Nanobody design review: YafQ family toxin

The target is a type II toxin-antitoxin system YafQ family toxin from Gammaproteobacteria.

Target sequence: MRTIERSSAFKKDWKRVLANPRHKQIESQLVPVLERLVQDLHLEDSLRDHGLVGNWNGYRECHIKPDLLLIYSVQIDGVLRLARIGSHSELF

Starting nanobody, numbered sequentially rather than by an antibody scheme: QVQLVESGGGLVQAGGSLRLSCAASRRLYLYDAMAWFRQAPGKEREFVAKIDLDDDSTTYGDSVKGRFTISRDKGKNTVYLQMDSLKPEDTAVYYCAAALVKPEGLGPEGYDYWGQGTQVTVSS

Here is the predicted structure of the unmutated complex.
């Protein structure tokens, strides 16, 4: 099982997301995804998980909600690194 | 969002011990820190102890250092406060708090979620 590490940007993103009334139940949607990722389990197709390119090379993105993206990296050292969470316009 | 429930308070004689628990409704890996604060009647809320959830490092208020120990059980999403060598001055309502981002100071303003508190009364 992997250790979760959060970037400083993710921590700020997460606080912003939890303050948004549209996302008041978001923990119940995010936690199951993280539990699968720490076990190296495949994500459901509905999450549209995929690799990123360019400046995000080595990172992956999935859709916790249609308008809420998680950017993460599964690292060789056994870490699951959470890089960003937010809408496409907030993150790109 | 996380809900925090404190338990383990009560009446104890000076020199005795109590263990407080703070149960969180969600796994804590989305939070930076958990802390205990206390408030005696007519006084401001006072920092007691903090645990950093990234590395389990701990910080204590001067009045409790050496007597109180904060710890956690990752499997149960629970934070504990072991209180030894209790004094009448420790009488207060004890609150559990969680911070989404590591607080810059020891004050209560850095914490985003709070429990309802549990009463600790230390008699002489």
């Amino acid at each position: 099982m992997r250790t979760i590490e959060r970037s400083s940007a993710f921590k700020k993103d997460w606080k912003r997301v939890l303050a948004n009334p549209r996302h008041k139940q978001i923990e119940s949607q995010l936690v199951p995804v993280l539990e699968r990722l720490v076990q190296d389990l495949h994500l459901e197709d509905s999450l549209r998980d995929h690799g990123l390119v360019g400046n995000w090379n080595g990172y992956r993105e999935c859709h916790i909600k249609p308008d809420l993206l998680l950017i993460y990296s599964v690292q060789i050292d056994g870490v699951l690194r959470l890089a960003r969470i937010g809408s496409h316009s907030e993150l790109f | 969002q996380v809900q925090l429930v404190e338990s383990g308070g009560g009446l104890v004689q000076a020199g005795g011990s109590l263990r407080l628990s703070c149960a969180a409704s969600r796994r804590l890996y989305l939070y930076d820190a958990m802390a205990w604060f206390r408030q005696a009647p007519g006084k401001e809320r006072e920092f007691v102890a903090k645990i950093d959830l990234d590395d389990d490092s701990t910080t204590y208020g001067d009045s409790v250092k050496g007597r109180f120990t904060i710890s956690r059980d990752k499997g149960k999403n629970t934070v504990y406060l072991q209180m030894d060598s209790l004094k009448p001055e420790d009488t207060a309502v004890y609150y559990c708090a969680a911070a989404l981002v590591k607080p810059e100071g020891l004050g209560p303003e850095g914490y985003d979620y709070w429990g309802q508190g549990t009463q600790v009364t230390v008699s002489s």

All structures and substitution effects described here are computed predictions, not measurements.

1. Arg26Ser + Arg27Tyr + Leu30Tyr. In the binder's CDR1, Arg26 and Arg27 form salt bridges with target Glu27 and Glu35 respectively, while Leu30 packs against target Phe10, Trp14 and Leu30. Predicted binding is much weaker than for the starting baseline, and no reliable pose emerges. Lost charge pairing or a crowded hydrophobic patch could be responsible.

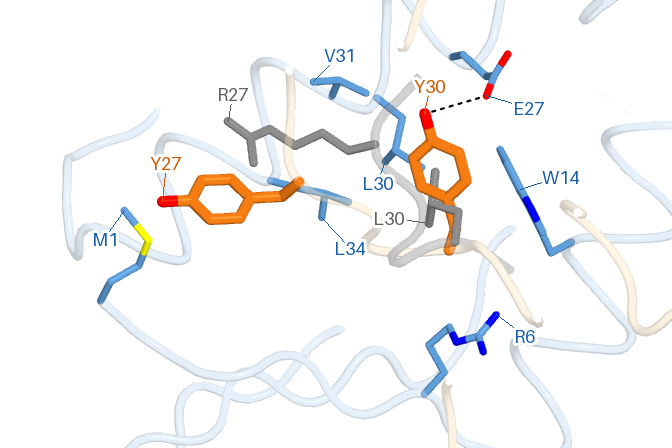
Leu30Tyr and Arg27Tyr near target Trp14, Leu30 and Val31, with old side chains gray, new ones orange and target residues blue. These views use one predicted model apiece and draw its polar contacts as dashes; the discussion ignores those that don't recur across predictions.

2. Tyr29Leu + Leu30Gln + Asp32Pro. Binder Tyr29 lies against target Ile4, Leu34 and Glu35, hydrogen bonding to the last. Beside it, Leu30 covers the hydrophobic patch and Asp32 pairs with target Arg6 and Lys11. The variant has much weaker predicted binding and an uncertain placement. It may give up too much packing and charge complementarity at once.

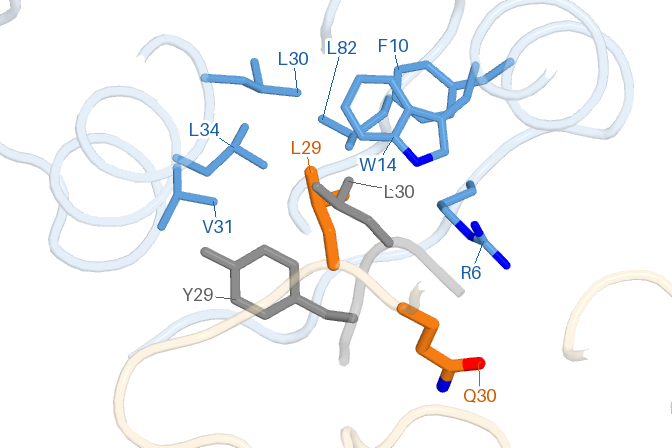
Tyr29Leu and Leu30Gln with target Phe10, Trp14 and Leu34.

3. Arg27Ser + Leu30Tyr + Leu100Tyr. Binder Arg27 pairs with target Glu35, Leu30 meets the patch around target Trp14, and Leu100 in CDR3 rests on target Lys15 and Leu18. Predicted binding is much weaker, with no dependable pose. As in variant 1, Arg27 is lost and Tyr30 introduced, so neither can be singled out.

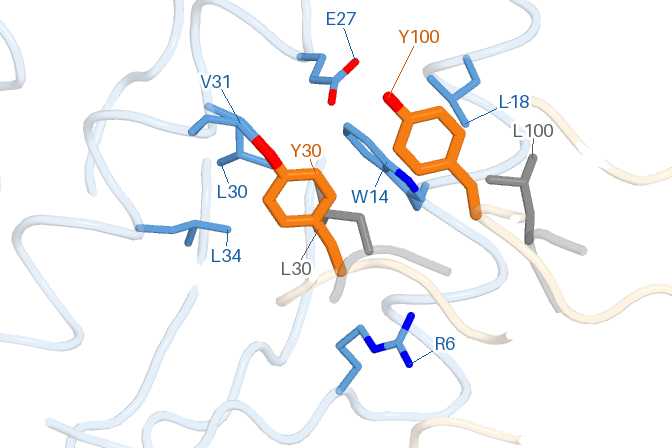
Leu30Tyr and Leu100Tyr with target Trp14, Leu18 and Leu30.

4. Tyr29Phe + Tyr31Gln + Leu100Phe. Binder Tyr29 and Tyr31 hydrogen bond to target Glu35 and Glu27 respectively, and both make backbone hydrogen bonds to target Arg6. Leu100 contacts target Lys15 and Leu18. Predicted binding is about the same, and the baseline stays. Phe29 extends to target Val31 and Val38, Gln31 keeps the Glu27 bond, and Phe100 meets target Trp14, Leu18 and Glu27. The added packing may offset the lost bonds to Arg6 and Glu35.

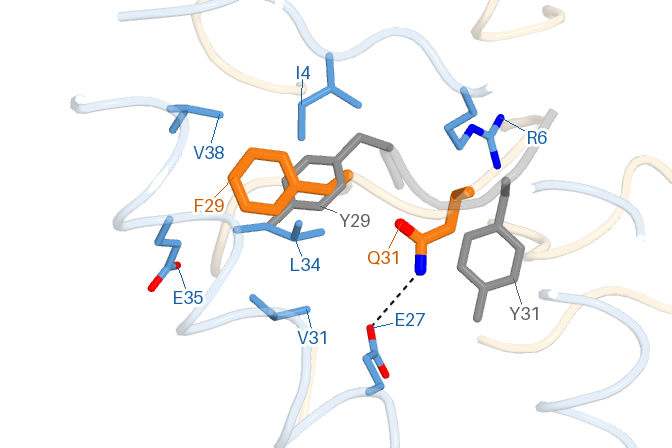
Tyr29Phe and Tyr31Gln with target Ile4, Glu27, Glu35 and Val38.

5. Arg26Lys + Arg27Ile + Leu30Ala. The binder's two arginines engage target Glu27 and Glu35, and its Leu30 packs on target Phe10 and Trp14. The result is much weaker predicted binding and no trustworthy pose. Lysine preserves one charge, but isoleucine drops the other and alanine probably leaves the patch underfilled.

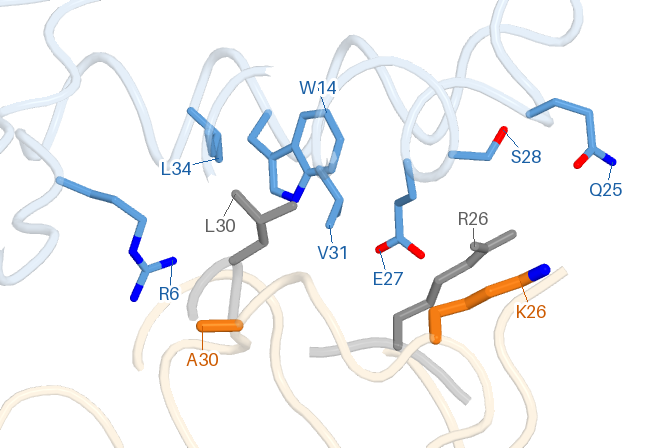
Leu30Ala and Arg26Lys overlaid on the baseline pose, with target Trp14, Glu27 and Ser28.

6. Tyr31Lys. Binder Tyr31 hydrogen bonds to target Glu27 and, through the backbone, to target Arg6. Predicted binding is weaker, and the placement is uncertain. Although lysine could pair with glutamate, this site may prefer a neutral hydrogen-bonding group.

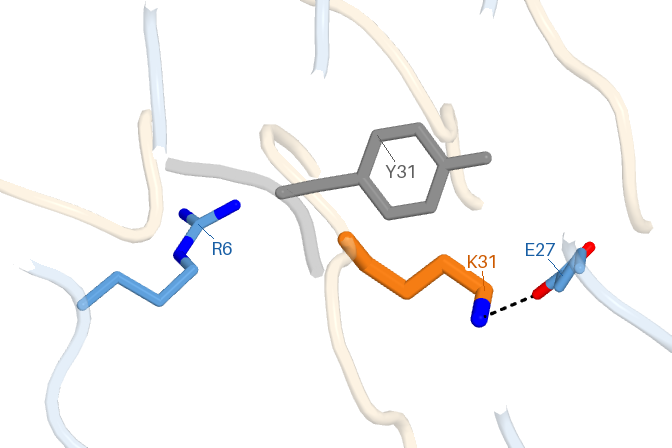
Tyr31Lys with target Arg6 and Glu27.

7. Asp32Gly. Binder Asp32 makes salt bridges with target Arg6 and Lys11. This substitution gives weaker predicted binding. Gly32 has no consistent target contact, and binder Arg26 also loses its hold on target Glu27, though binder Tyr113 gains a hydrogen bond there. The carboxylate probably helps anchor CDR1 against the basic pair.

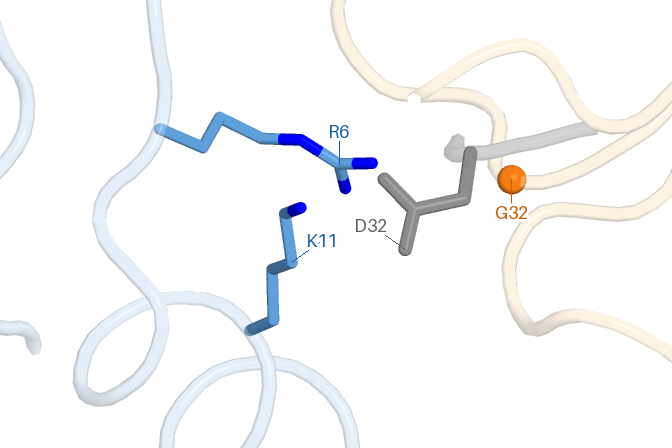
Asp32Gly with target Arg6 and Lys11.

8. Arg26Val + Tyr29Asn. Binder Arg26 touches target Glu27 and Ser28, while Tyr29 covers target Ile4 and Leu34. Predicted binding comes out weaker, without a settled pose. Valine cannot form a salt bridge and asparagine offers little hydrophobic surface, so either could contribute.

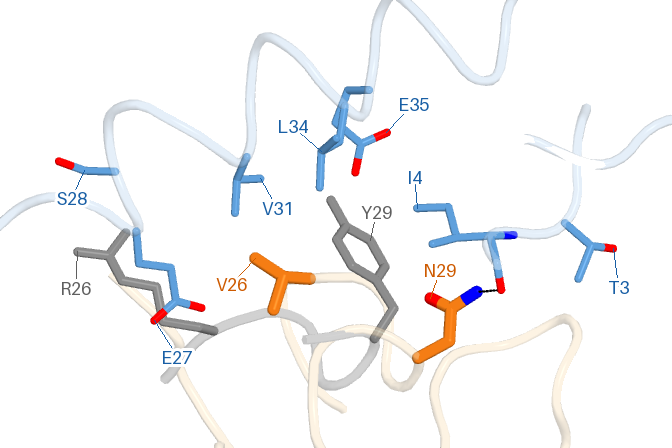
Tyr29Asn and Arg26Val with target Ile4, Glu27 and Leu34.

9. Tyr31Phe + Asp32Trp. Binder Tyr31 hydrogen bonds to target Glu27, and Asp32 pairs with target Arg6 and Lys11. Much weaker predicted binding follows, and the complex cannot be placed reliably. Removing both hydroxyl and carboxylate plausibly leaves these charged target residues poorly partnered.

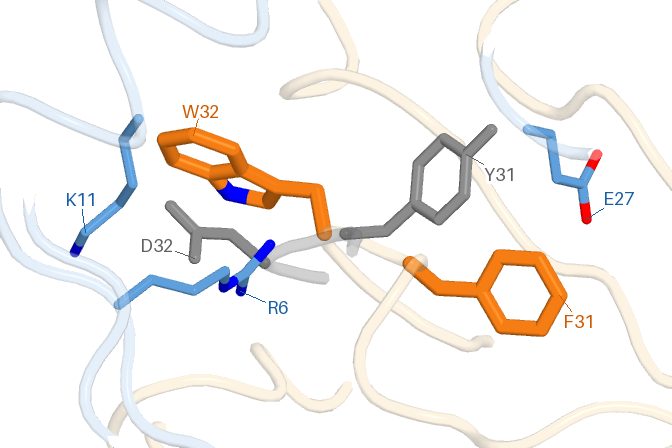
Asp32Trp and Tyr31Phe with target Arg6, Lys11 and Glu27.

10. Arg27Glu + Tyr29Pro. Binder Arg27 and Tyr29 both engage target Glu35, and the tyrosine also covers target Ile4 and Leu34. Predicted binding is weaker, with the pose in doubt. Glutamate may repel Glu35, while proline removes the aromatic ring and could distort the loop.

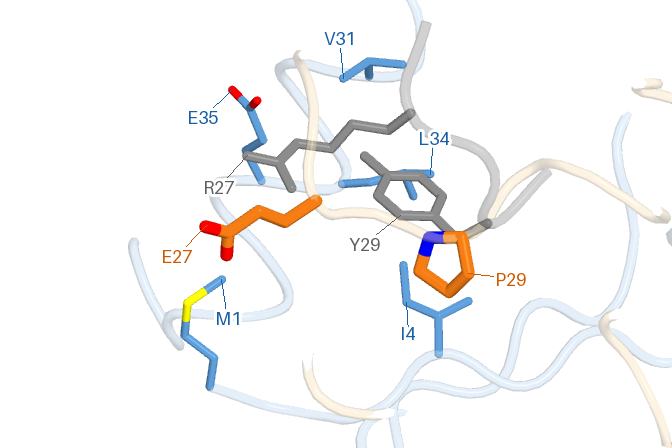
Tyr29Pro and Arg27Glu with target Ile4, Leu34 and Glu35.

11. Leu30Gln + Val101Ile. Binder Leu30 sits on the hydrophobic patch, whereas Val101 in CDR3 only grazes target Lys11 and Lys15. The pair gives weaker predicted binding and no reliable pose. A polar amide on that patch is the likelier cause, though it is not tested alone.

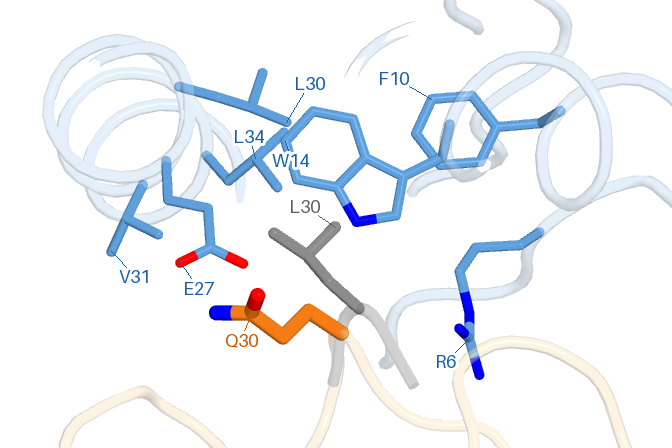
Leu30Gln with target Phe10, Trp14 and Leu30.

12. Tyr29Trp. Binder Tyr29 packs on target Ile4, Leu34 and Glu35 and hydrogen bonds to Glu35. Predicted binding is stronger, and this variant becomes the baseline. Trp29 keeps that packing and the backbone bond to target Arg6, gives up the Glu35 hydrogen bond, and reaches target Val38. The larger ring probably covers this nonpolar surface more fully.

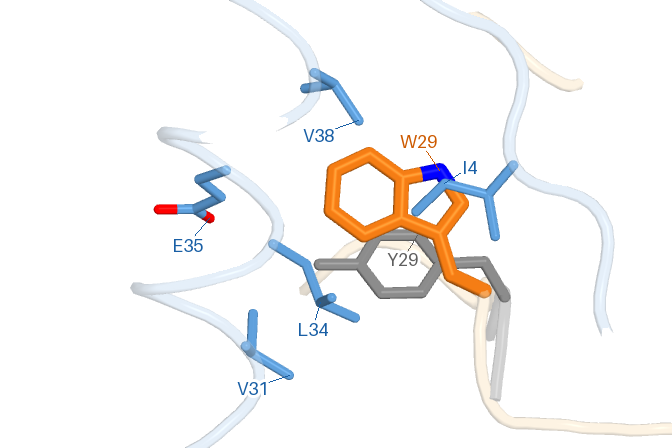
Tyr29Trp with target Ile4, Leu34, Glu35 and Val38.

13. Leu100Arg + Glu104Asp. In the binder's CDR3, Leu100 now rests on target Leu18, while Glu104 has no consistent contact. Predicted binding is stronger, and both substitutions join the baseline. Arg100 still packs on Leu18, presumably through its aliphatic stem, and Asp104 remains uninvolved. These contacts do not explain the gain.

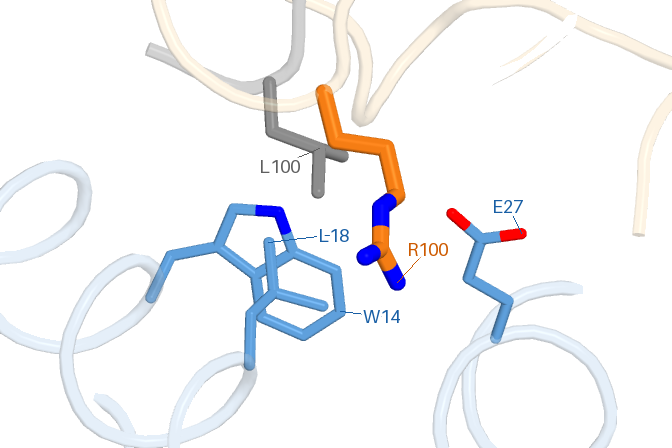
Leu100Arg with target Trp14, Leu18 and Glu27.

14. Tyr31Arg. In this baseline, binder Tyr31 both packs on and hydrogen bonds to target Glu27. The variant shows much weaker predicted binding. Arg31 forms a salt bridge with Glu27, as does binder Arg100, but binder Leu30 loses a backbone hydrogen bond to target Trp14. Together with Tyr31Lys, this suggests that a long cation here disturbs the loop's fit more than charge pairing repays.

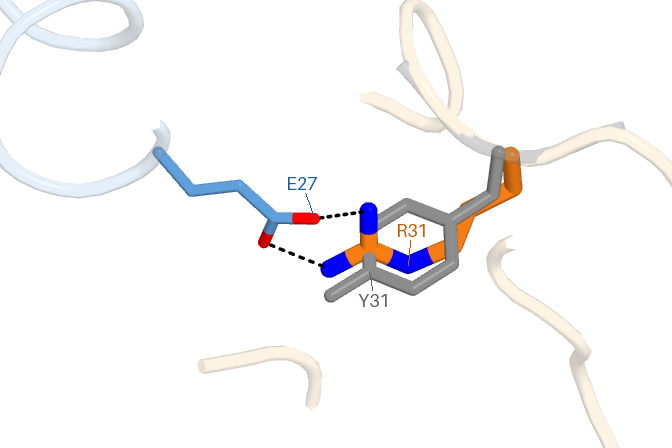
Tyr31Arg with target Glu27.

15. Ala33Val + Lys102Glu + Leu106Asn. Binder Ala33 in CDR1 and Lys102 and Leu106 in CDR3 have no consistent target contacts. Predicted binding is stronger, so all three enter the baseline. The new residues make no steady contacts either, but binder Arg26 and Arg100 each gain a salt bridge to target Glu27. An indirect effect on loop positioning is plausible, though no single substitution can be credited.

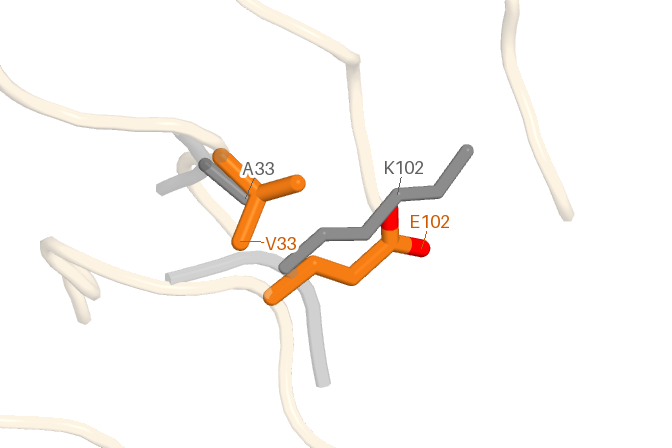
Ala33Val and Lys102Glu, with no target residue near enough to draw.

16. Asp56Gly. Binder Asp56 in CDR2 makes no lasting contact with the target. Predicted binding is essentially unchanged, and the baseline keeps aspartate. Gly56 is equally uninvolved, consistent with a position outside the interface.

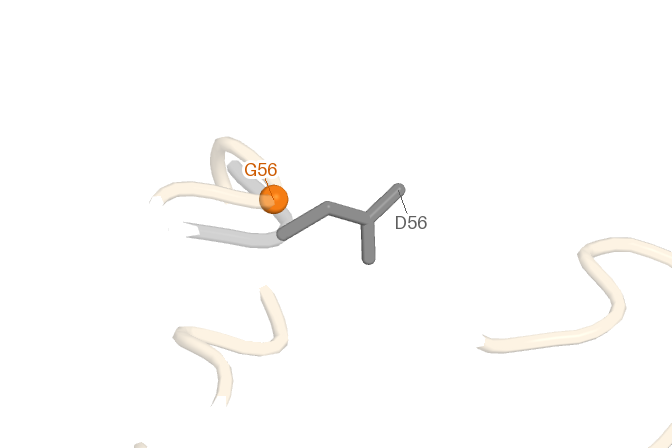
Asp56Gly, with no target residue close enough to show.

17. Leu30Phe + Arg100Lys. Binder Leu30 now packs on target Phe10, Trp14, Leu30 and Leu34, while Arg100 touches target Leu18 and pairs with target Glu27. Predicted binding is much weaker. Phe30 picks up target Glu27 and Val31 but loses Phe10 and the backbone bond to Trp14. Lys100 retains the salt bridge without the Leu18 packing. Either change in shape could spoil the fit.

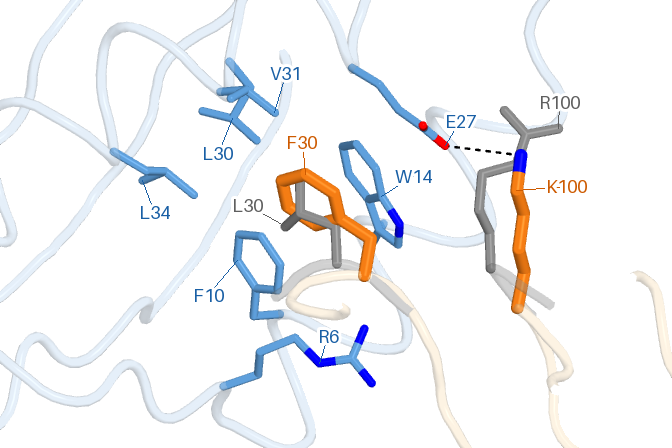
Leu30Phe and Arg100Lys with target Phe10, Trp14 and Glu27.

18. Arg26Thr + Asp54Gly + Arg100Asp. Binder Arg26 and Arg100 pair with target Glu27, and Asp54 in CDR2 pairs with target Arg6 and Lys11. Together they yield much weaker predicted binding. Thr26 only brushes the target, Gly54 loses contact, and Asp100 keeps Leu18 while making a backbone bond to Arg6. Binder Arg27 regains target Glu35, but this apparently cannot make up for the lost salt bridges.

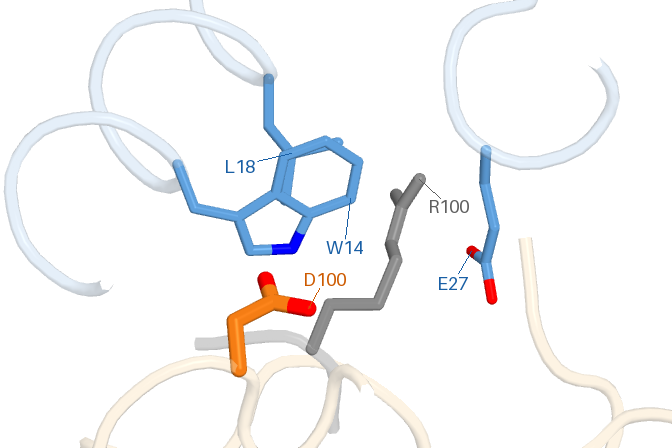
Arg100Asp with target Trp14, Leu18 and Glu27.

19. Leu30Met + Asp32Gln. Binder Leu30 spans the patch from target Phe10 to Leu34, and Asp32 pairs with target Arg6. Predicted binding is much weaker. Met30 retains only target Trp14 and Leu30, and Gln32 replaces the salt bridge with a hydrogen bond. Reduced packing and lost charge may both matter.

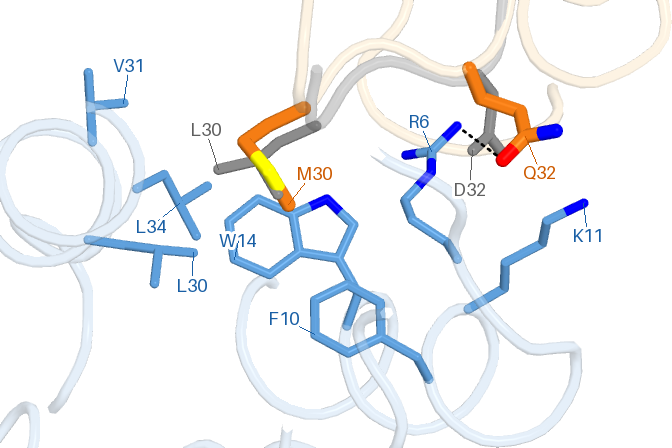
Leu30Met and Asp32Gln with target Arg6, Phe10 and Trp14.

The best design is variant 15, which carries Tyr29Trp + Ala33Val + Leu100Arg + Lys102Glu + Glu104Asp + Leu106Asn. Its predicted binding is much stronger than the starting nanobody's, and its interface is modelled with confidence.

Final sequence: QVQLVESGGGLVQAGGSLRLSCAASRRLWLYDVMAWFRQAPGKEREFVAKIDLDDDSTTYGDSVKGRFTISRDKGKNTVYLQMDSLKPEDTAVYYCAAARVEPDGNGPEGYDYWGQGTQVTVSS

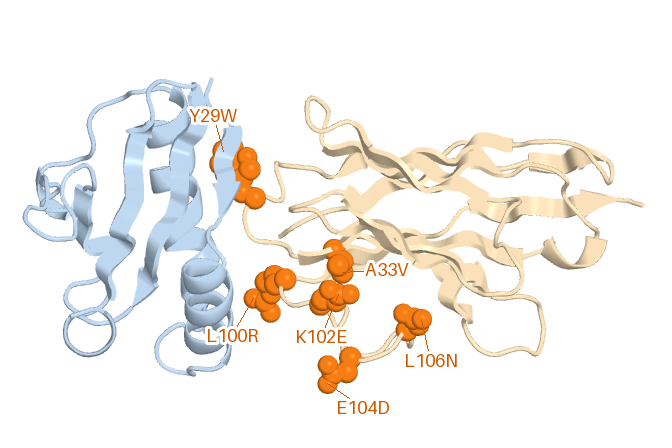
The final complex, with the target pale blue, the binder pale orange and side chains that differ from the start as orange spheres.

The predictions favor a hydrophobic CDR1 core flanked by complementary charges. Binder position 29 suits a large aromatic, best of all tryptophan, over target Ile4, Leu34 and Val38. Position 30 suits leucine against target Phe10, Trp14, Leu30 and Leu34. Every variant replacing it has weaker predicted binding, although each also carries other substitutions.

Around that core, the predictions favor acidic binder residues at 32 and 54, facing target Arg6 and Lys11. Target Glu27 is served by arginines at 26 and 100 and a neutral hydrogen-bond donor such as tyrosine at 31, while Arg100 and Val101 pack on target Leu18 and Lys15 respectively. The models argue most directly against a cation at 31 or glycine at 32 and, from combined substitutions, against small residues at 29 or stripping several salt bridges at once. Loop positions that do not touch the target may still help indirectly.